Designing a nanobody against glutathione S-transferase

The target is a glutathione S-transferase from Pseudomonadota.

Target sequence: MADITLYHASPSRSSVTLWMLEELGVPYDIKLLKLSEGDQLKPDYLAINPMGKVPAIKHNDVVITESAAICTYLADAFPEKKLNVPLGDARRGPYLKWLFFGPGCFEPAVIDRAAPRKEEARRAMLGYGDFDTVMNVVAKAVEKGPWILGEQFTAADVVIGSNVRWGTIFKLVPERPEFAAYSARIAARPAAQRAEAKDNELKDK

Starting nanobody, numbered sequentially along the chain: QVQLQESGGGLVQPGGSLRLSCAASGSTDGDLAMGWYRQPPGKQREWVATILSSGEIQYADSVKGRFAISRDNAKNTVYLQMNDLKPEDTAVYYCNALSLYSASWGQGTQVTVSS

Predicted starting complex, target first:
């Protein structure tokens, strides 16, 4: 069976990967890191991810880092779980766009709004442009539902859904009916509930 | 990591006021926001107010105009001024500190509004 280890801190960005693994329903092990103790900066973890960050996975002998890349890899590695959009499908392009949009546009826009830089960066200097545009683009994409590409739930929803759900719950993004509805649909998924329960169990360890 | 300590709760009559405090100690690196949530008796925890590191503030509709969140960066403390309190404001009030995908919570302080 799958020999997957998730290098995880609970909760953190690696919770996205935890949710992805629960959606897949494949066996995995957790190697828990305590970020407060600097586990992510110790030599044996830096040999796994020289960025000193979670998540990382090891699948057999292959190490994959970067949260969205991990989700993309896992979806393609288990195509029978139908969480990917395969090569040759016309939706593959938009699917990949959303996987990159999370870490490349959504996350930076939220961080910059919540904790502005000393000097304002101009729209032309930032790959994501501006916060309001990013929010409007995602809101439009999820407004009709159920999922960001339409009827099929994919890894794109794991990546963007994590962004929207955390942002909505903790008021890091504007309150919008589209986001509230999308977040509620995600919260109703059994895999999302299992991932949250696992994080709650692990945060005290 | 950050440790959070709430204070200022208590028993108050309807129409009264209370000021809650949330002192943060330890590492606050990476925090994007601080907020107040409350858990009424027998109900799920609900959002009250958020203050972003930018200073931008948001309130739940049920408390707008009555509650005010503020921050004293020198003391690393967030406040919730609660005015015109109503029995439905009775709850355990929790503060939190947020980074991306991570939240730290205090132990909570009880607010009881009754005649």
């Amino acid at each position: 069976m799958a020999d997957i280890t998730l290098y995880h801190a609970s909760p953190s960005r690696s919770s996205v990967t935890l949710w992805m693994l629960e959606e897949l329903g494949v066996p995995y092990d957790i190697k828990l890191l305590k970020l407060s103790e600097g586990d992510q900066l110790k030599p044996d973890y830096l040999a796994i991810n020289p960025m000193g960050k979670v998540p990382a996975i090891k699948h057999n002998d292959v190490v994959i880092t970067e949260s969205a890349a991990i989700c993309t890899y896992l979806a393609d590695a288990f195509p029978e779980k139908k969480l990917n959009v395969p090569l040759g499908d016309a939706r593959r392009g938009p699917y990949l766009k959303w996987l990159f949009f999370g870490p490349g546009c959504f996350e930076p826009a939220v961080i910059d709004r919540a904790a502005p830089r000393k000097e304002e960066a101009r729209r032309a200097m930032l790959g994501y442009g501006d916060f309001d545009t990013v929010m409007n683009v995602v809101a439009k994409a999820v407004e009709k539902g159920p999922w960001i590409l339409g009827e099929q739930f994919t890894a794109a929803d794991v990546v963007i859904g994590s962004n929207v759900r955390w942002g909505t719950i903790f008021k890091l993004v504007p309150e919008r009916p589209e986001f509230a509805a999308y977040s509620a649909r995600i919260a109703a998924r059994p895999a999302a509930q299992r991932a949250e329960a696992k994080d709650n169990e692990l945060k005290d360890k | 990591q950050v440790q959070l300590q709430e204070s200022g709760g208590g028993l108050v009559q309807p129409g009264g006021s209370l000021r809650l405090s949330c002192a943060a100690s330890g590492s606050t690196d990476g925090d994007l926001a601080m907020g107040w949530y409350r858990q009424p008796p027998g109900k799920q925890r609900e959002w009250v107010a958020t203050i972003l590191s930018s200073g931008e503030i948001q309130y739940a509709d049920s408390v707008k105009g009555r509650f005010a969140i503020s921050r004293d960066n020198a003391k690393n403390t967030v406040y919730l001024q609660m005015n015109d309190l109503k029995p439905e404001d009775t709850a355990v009030y929790y503060c939190n500190a947020l980074s991306l995908y991570s939240a730290s919570w205090g132990q909570g302080t009880q607010v009881t509004v009754s005649s």

All structures and binding effects described here are computed predictions, and none has been measured.

Q: The starting nanobody is the first working design. What does Y101L in its CDR3 do?

A: Predicted binding is weaker, so Y101 stays. The tyrosine packs against target S12, R13, V16 and S162 and hydrogen-bonds to N163. Leucine keeps R13 and S162 and adds W166, but it is shorter and has no hydroxyl, and the added contact apparently does not make up for the others.

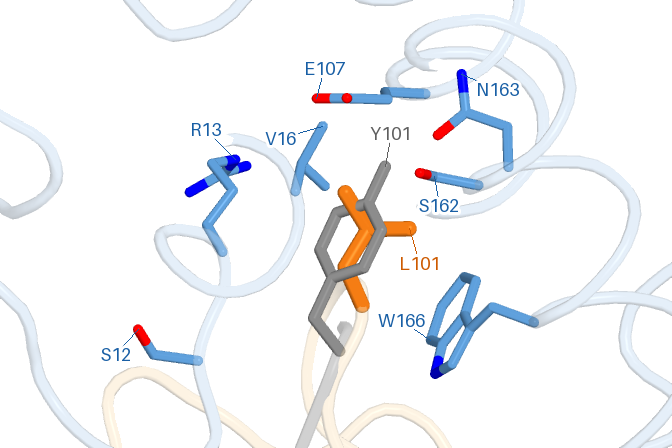
Y101L near target S12, R13, V16, S162, N163 and W166, with the old side chain gray, the new one orange and target residues blue. The close-ups each come from a single predicted structure, whose polar contacts are dashed; the description keeps to bonds found in a majority of the models.

Q: How does the CDR3 swap L98W fare?

A: It brings a large predicted loss and is dropped. Like leucine, tryptophan rests on target F170, and it also reaches L172. However, binder W105 loses F170 and binder Y101 loses S162, which suggests that the bulky ring pushes other side chains out of place.

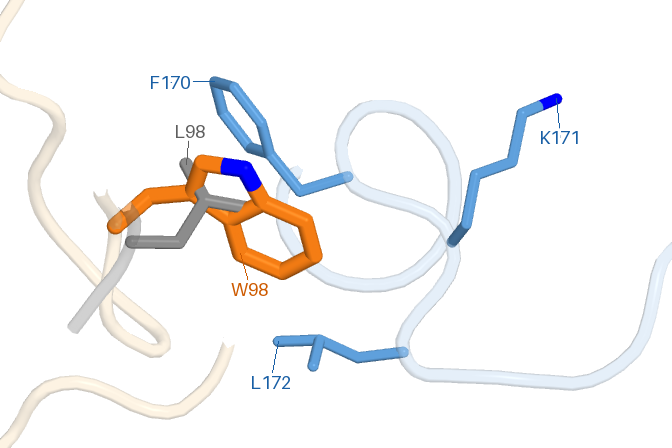
L98W beside target F170, K171 and L172.

Q: What happens with L100F, also in CDR3?

A: Predicted affinity is about the same, and L100 remains. Leucine touches E107 and I111 on a target helix. Phenylalanine keeps E107 but exchanges I111 for V110 and W166, plausibly an even trade of hydrophobic surface.

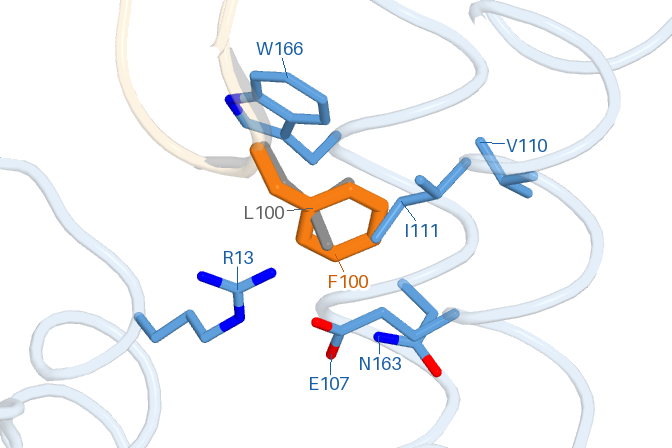
L100F among target E107, V110, I111 and W166.

Q: What does the calculation make of L98V?

A: It favors the swap, and this mutant becomes the working design. Valine keeps target F170 and adds W166, while the backbone of binder S99 gains a hydrogen bond to W166. The smaller side chain may let CDR3 settle closer to this helix, which would also fit the result with tryptophan.

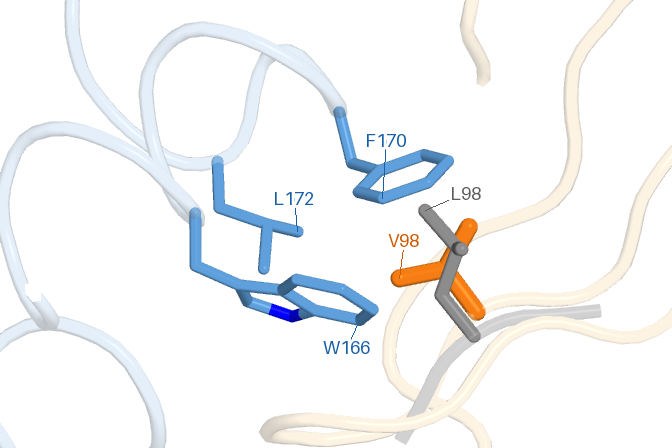
L98V beside target W166, F170 and L172.

Q: In CDR2, what is the effect of L52I?

A: Predicted affinity decreases, so L52 is kept. Both isomers touch target A114, but with isoleucine the neighboring binder S53 loses its backbone hydrogen bond to A114 and its contact with A115. Isoleucine branches next to the backbone and may distort the loop that makes this bond.

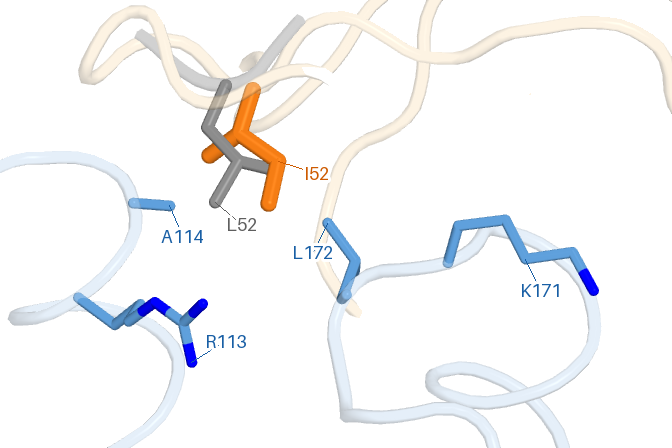
L52I near target R113, A114, K171 and L172.

Q: With V98 in place, how does Y101M compare?

A: This is a predicted gain, and M101 joins the working design. Methionine gives up the tyrosine's hydrogen bond to target N163 and its contacts with S12 and V16, packing instead on R13, S162 and W166. Binder L32 also reaches W166, and binder S102 meets P11 and S12.

Leucine touched the same residues as methionine, so those contacts alone do not explain the difference. A flexible, unbranched chain may fit better, though the two swaps were also made with different residues at position 98.

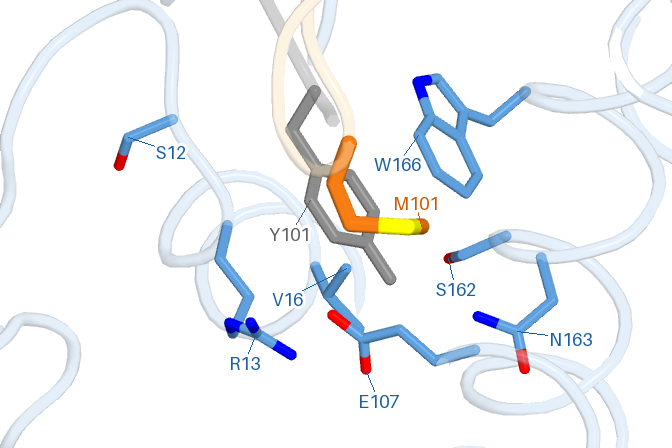
Y101M among target S12, R13, V16, S162, N163 and W166.

Q: What comes of pairing S27L in CDR1 with S53F in CDR2?

A: The pair is disfavored by the calculation and set aside. Position 27 has no lasting contact with the target as either residue. F53 keeps the backbone bond to target A114 but loses A115. Farther away, binder M101 gains a backbone bond to target S12, while binder L32 loses W166 and binder L100 loses I111. Neither swap can be singled out as the cause.

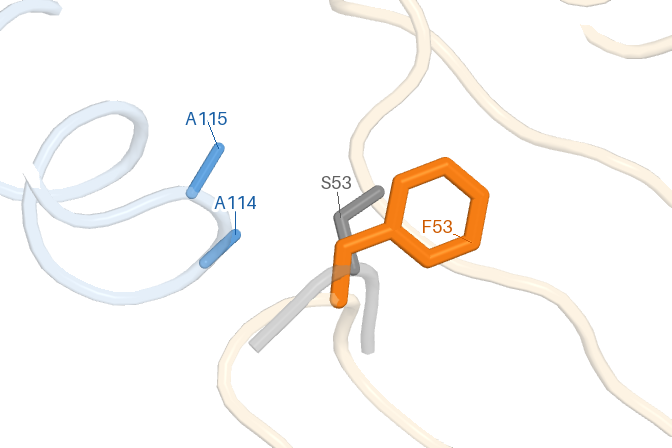
S53F beside target A114 and A115.

Q: What does N96W do at the base of CDR3?

A: Predicted affinity is lower, and N96 stays. Asparagine already touches target F170, and the much larger tryptophan finds no additional partner. Binder Y37 gains packing on target I169, and binder S102 trades its packing on P11 and S12 for a hydrogen bond to the P11 backbone. These mixed changes give no clear reason for the loss.

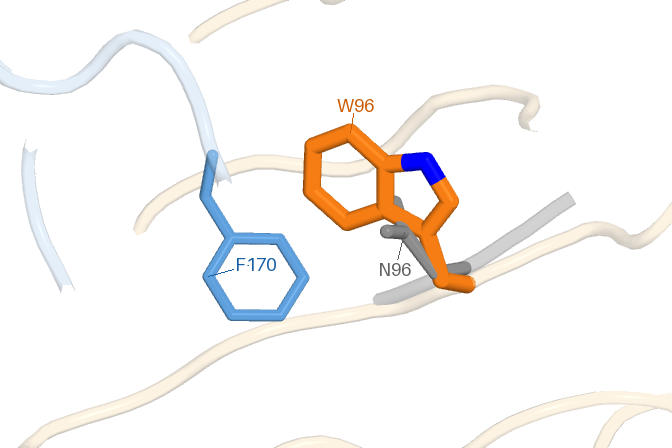
N96W next to target F170.

Q: How does S53A on its own compare with the working design?

A: The prediction is essentially unchanged, and serine is retained. Alanine preserves both the backbone bond to target A114 and the contact with A115. That bond needs no side chain, so the serine hydroxyl appears dispensable.

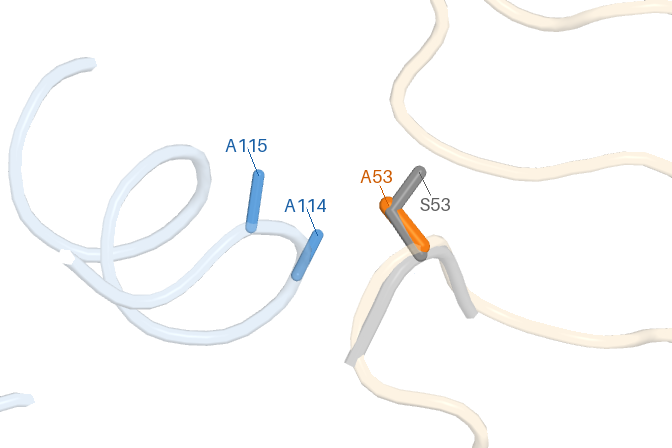
S53A beside target A114 and A115.

Q: What if S53R is combined with L100Q?

A: Predicted binding holds level, and neither swap is adopted. R53 keeps the serine's contacts with target A114 and A115. Q100 touches target I111, the only steady partner L100 has in the working design. Unless the swaps offset each other, this suggests that leucine is getting little out of its hydrophobic character here.

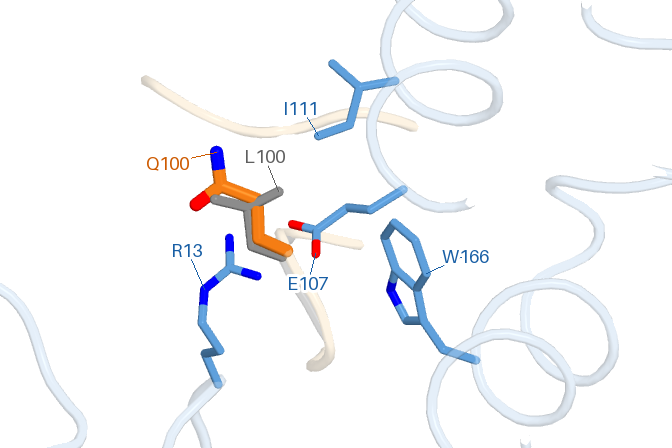
L100Q near target R13, E107, I111 and W166.

Q: How does L100I fare?

A: Predicted affinity barely moves, so the working design keeps leucine. Isoleucine adds target R13, E107 and W166 to the contact with I111, while binder S102 loses target S12. Touching more residues does not by itself ensure a predicted gain.

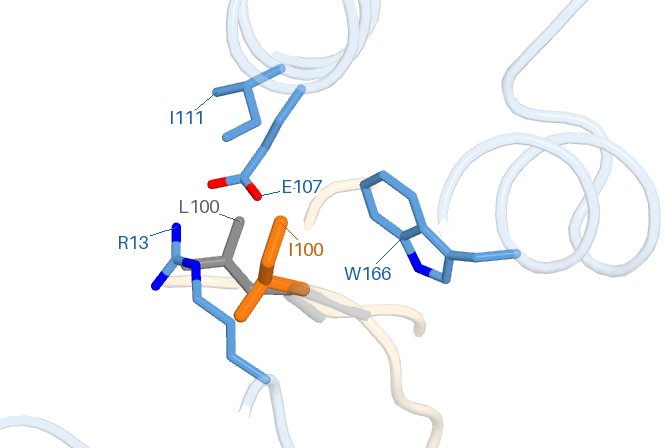
L100I among target R13, E107, I111 and W166.

Q: What happens when S99A and L100W are made together in CDR3?

A: Predicted affinity increases, and both swaps enter the working design. A99 keeps the backbone hydrogen bond that serine made to target W166. Where leucine touched only I111, W100 packs against target R13, F106, E107, V110, I111, N163, W166 and L172, and it hydrogen-bonds to E107. Binder M101 also gains a backbone bond to target S12, and binder Y37 reaches F170.

An indole suits such a pocket, offering a broad face to the nonpolar walls and an NH to the glutamate. This mutant alone, however, cannot divide the credit between the swaps.

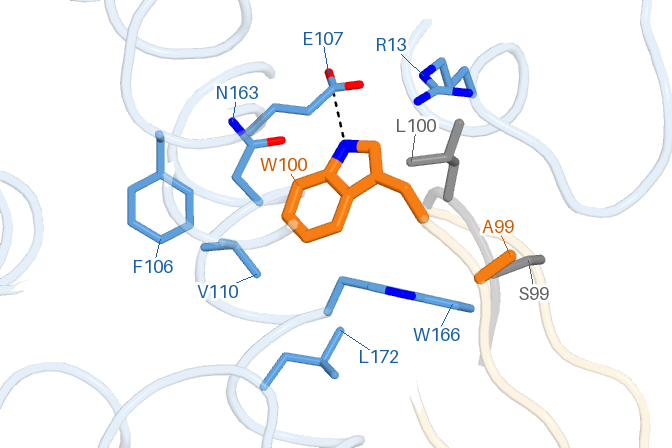
L100W and S99A with target R13, F106, E107, V110, N163, W166 and L172.

Q: What does W100L do if A99 is left in place?

A: The result is a predicted loss, so W100 stays. Leucine touches target R13, E107, I111 and W166, but misses F106, V110, N163 and L172 and cannot hydrogen-bond to E107. Binder M101 also loses its backbone bond to target S12. Because only position 100 changes, this mutant shows that the tryptophan itself contributes to the prediction.

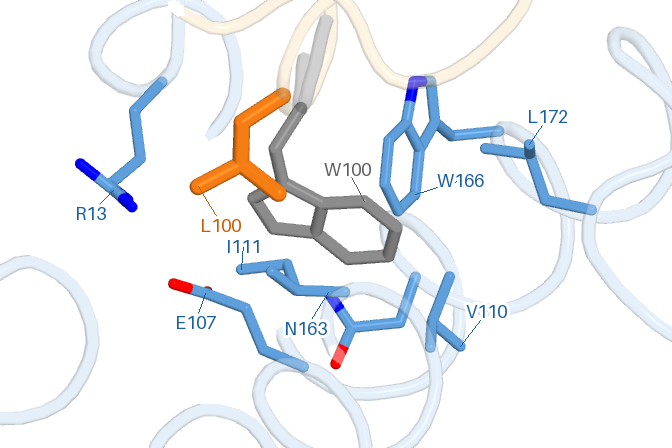
W100L among target R13, E107, V110, I111, N163, W166 and L172.

Q: What is the effect of L32I in CDR1 together with S54L in CDR2?

A: Predicted binding is much weaker, and both are discarded. I32 keeps target A114 and L172 but exchanges I111 for W166. L54 preserves the serine's backbone bond to A114 and its contact with P116. Elsewhere, binder Y37, T50 and W100 lose their packing on target F170, K171 and L172, respectively. The fit along that stretch seems to loosen, though either swap could be responsible.

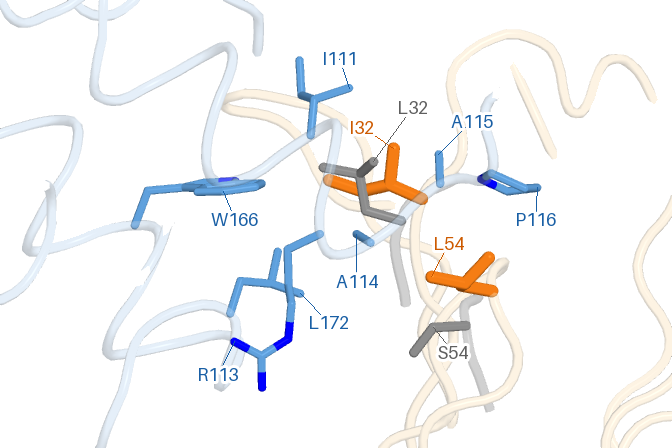
L32I and S54L near target I111, A114, P116, W166 and L172.

Q: How does the CDR2 swap Q58L turn out?

A: There is no appreciable predicted change, and Q58 is retained. Glutamine hydrogen-bonds to the backbone of target K171, whereas leucine only grazes that residue. The bond seems to be worth little, perhaps because water can take its place.

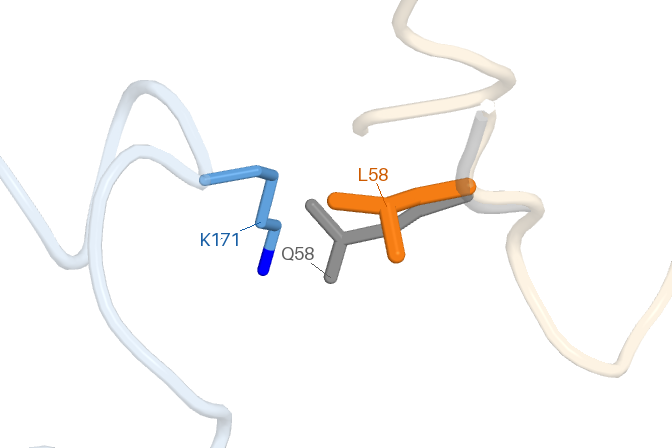
Q58L beside target K171.

Q: What does L32E do in CDR1?

A: Predicted affinity drops sharply, so L32 stays. Leucine lies against target I111, A114 and L172, while glutamate holds no stable contact with the target. Binder Y37 also loses F170, and binder S102 loses its hydrogen bond to the P11 backbone. The likely reason is that this nonpolar patch offers nothing to repay the cost of stripping water from a carboxylate.

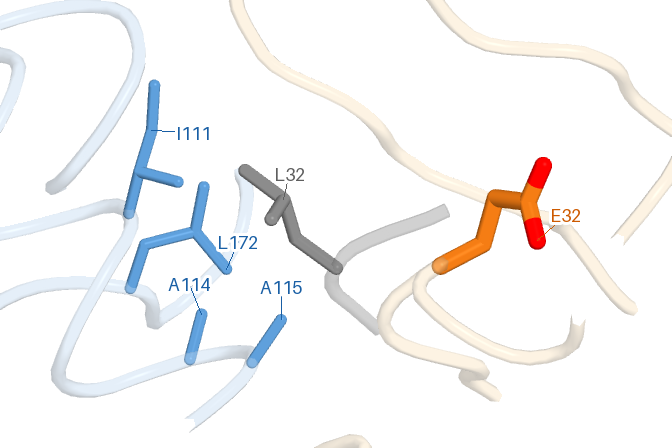
L32E near target I111, A114, A115 and L172.

Q: What does L52I do now that CDR3 carries A99, W100 and M101?

A: The calculation disfavors it again, and leucine remains. Isoleucine still touches target A114, and binder S53 again loses its backbone bond to A114 and its contact with A115. The repeat supports a local effect on the shape of CDR2.

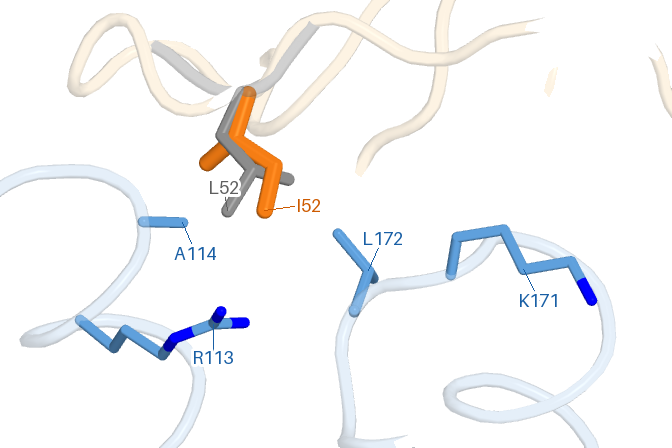
L52I with target R113, A114, K171 and L172.

Q: How do W100K and M101Q fare together in CDR3?

A: They give a predicted loss and are not kept. Of the tryptophan's target contacts, lysine retains only I111. It makes no salt bridge with E107 and brings its positive charge close to R13. Q101 keeps target R13 and W166 and adds N163, but loses S162 and the backbone bond to S12. Lost packing and charge repulsion are plausible causes, though the share of each swap is unknown.

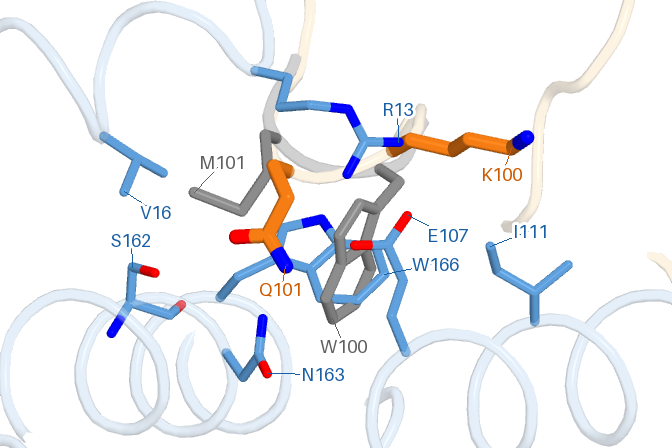
W100K and M101Q among target R13, E107, I111, S162, N163 and W166.

The best design overall carries L98V, S99A, L100W and Y101M, all in CDR3. Its predicted binding is much stronger than that of the starting nanobody, and its interface is modelled with confidence.

Final sequence: QVQLQESGGGLVQPGGSLRLSCAASGSTDGDLAMGWYRQPPGKQREWVATILSSGEIQYADSVKGRFAISRDNAKNTVYLQMNDLKPEDTAVYYCNAVAWMSASWGQGTQVTVSS

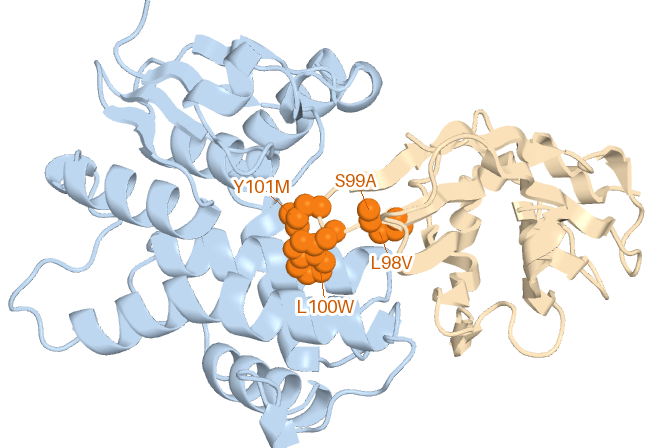
The whole final complex, with the target pale blue, the binder pale orange and the side chains that differ from the start as orange spheres.

What this target wants, according to the predictions, is a closely fitted, mostly hydrophobic CDR3. They favor tryptophan at binder position 100, filling the pocket between target F106, V110, I111, W166 and L172 and hydrogen-bonding to E107. Beside it they favor a small valine at 98 against target W166 and F170, and a flexible methionine at 101 against R13, S162 and W166. Position 99 bonds through its backbone as either serine or alanine.

Outside CDR3, the predictions favor leucine at binder position 32, on the nonpolar patch of target I111, A114 and L172. They also favor leucine at 52, where it appears to support the backbone bonding of CDR2 to A114. Binder positions 53 and 58 tolerate some change. The salt bridge from binder E56 to target R113 and the framework contacts of Y37, W47 and W105 with target residues 169 to 171 remain in the final design, but these positions were never varied.

The calculation argues against tryptophan at binder positions 96 and 98, leucine at 101, isoleucine at 52 and a negative charge at 32. It also disfavors the pairs S27L with S53F, L32I with S54L, and W100K with M101Q, without showing which member of each is responsible.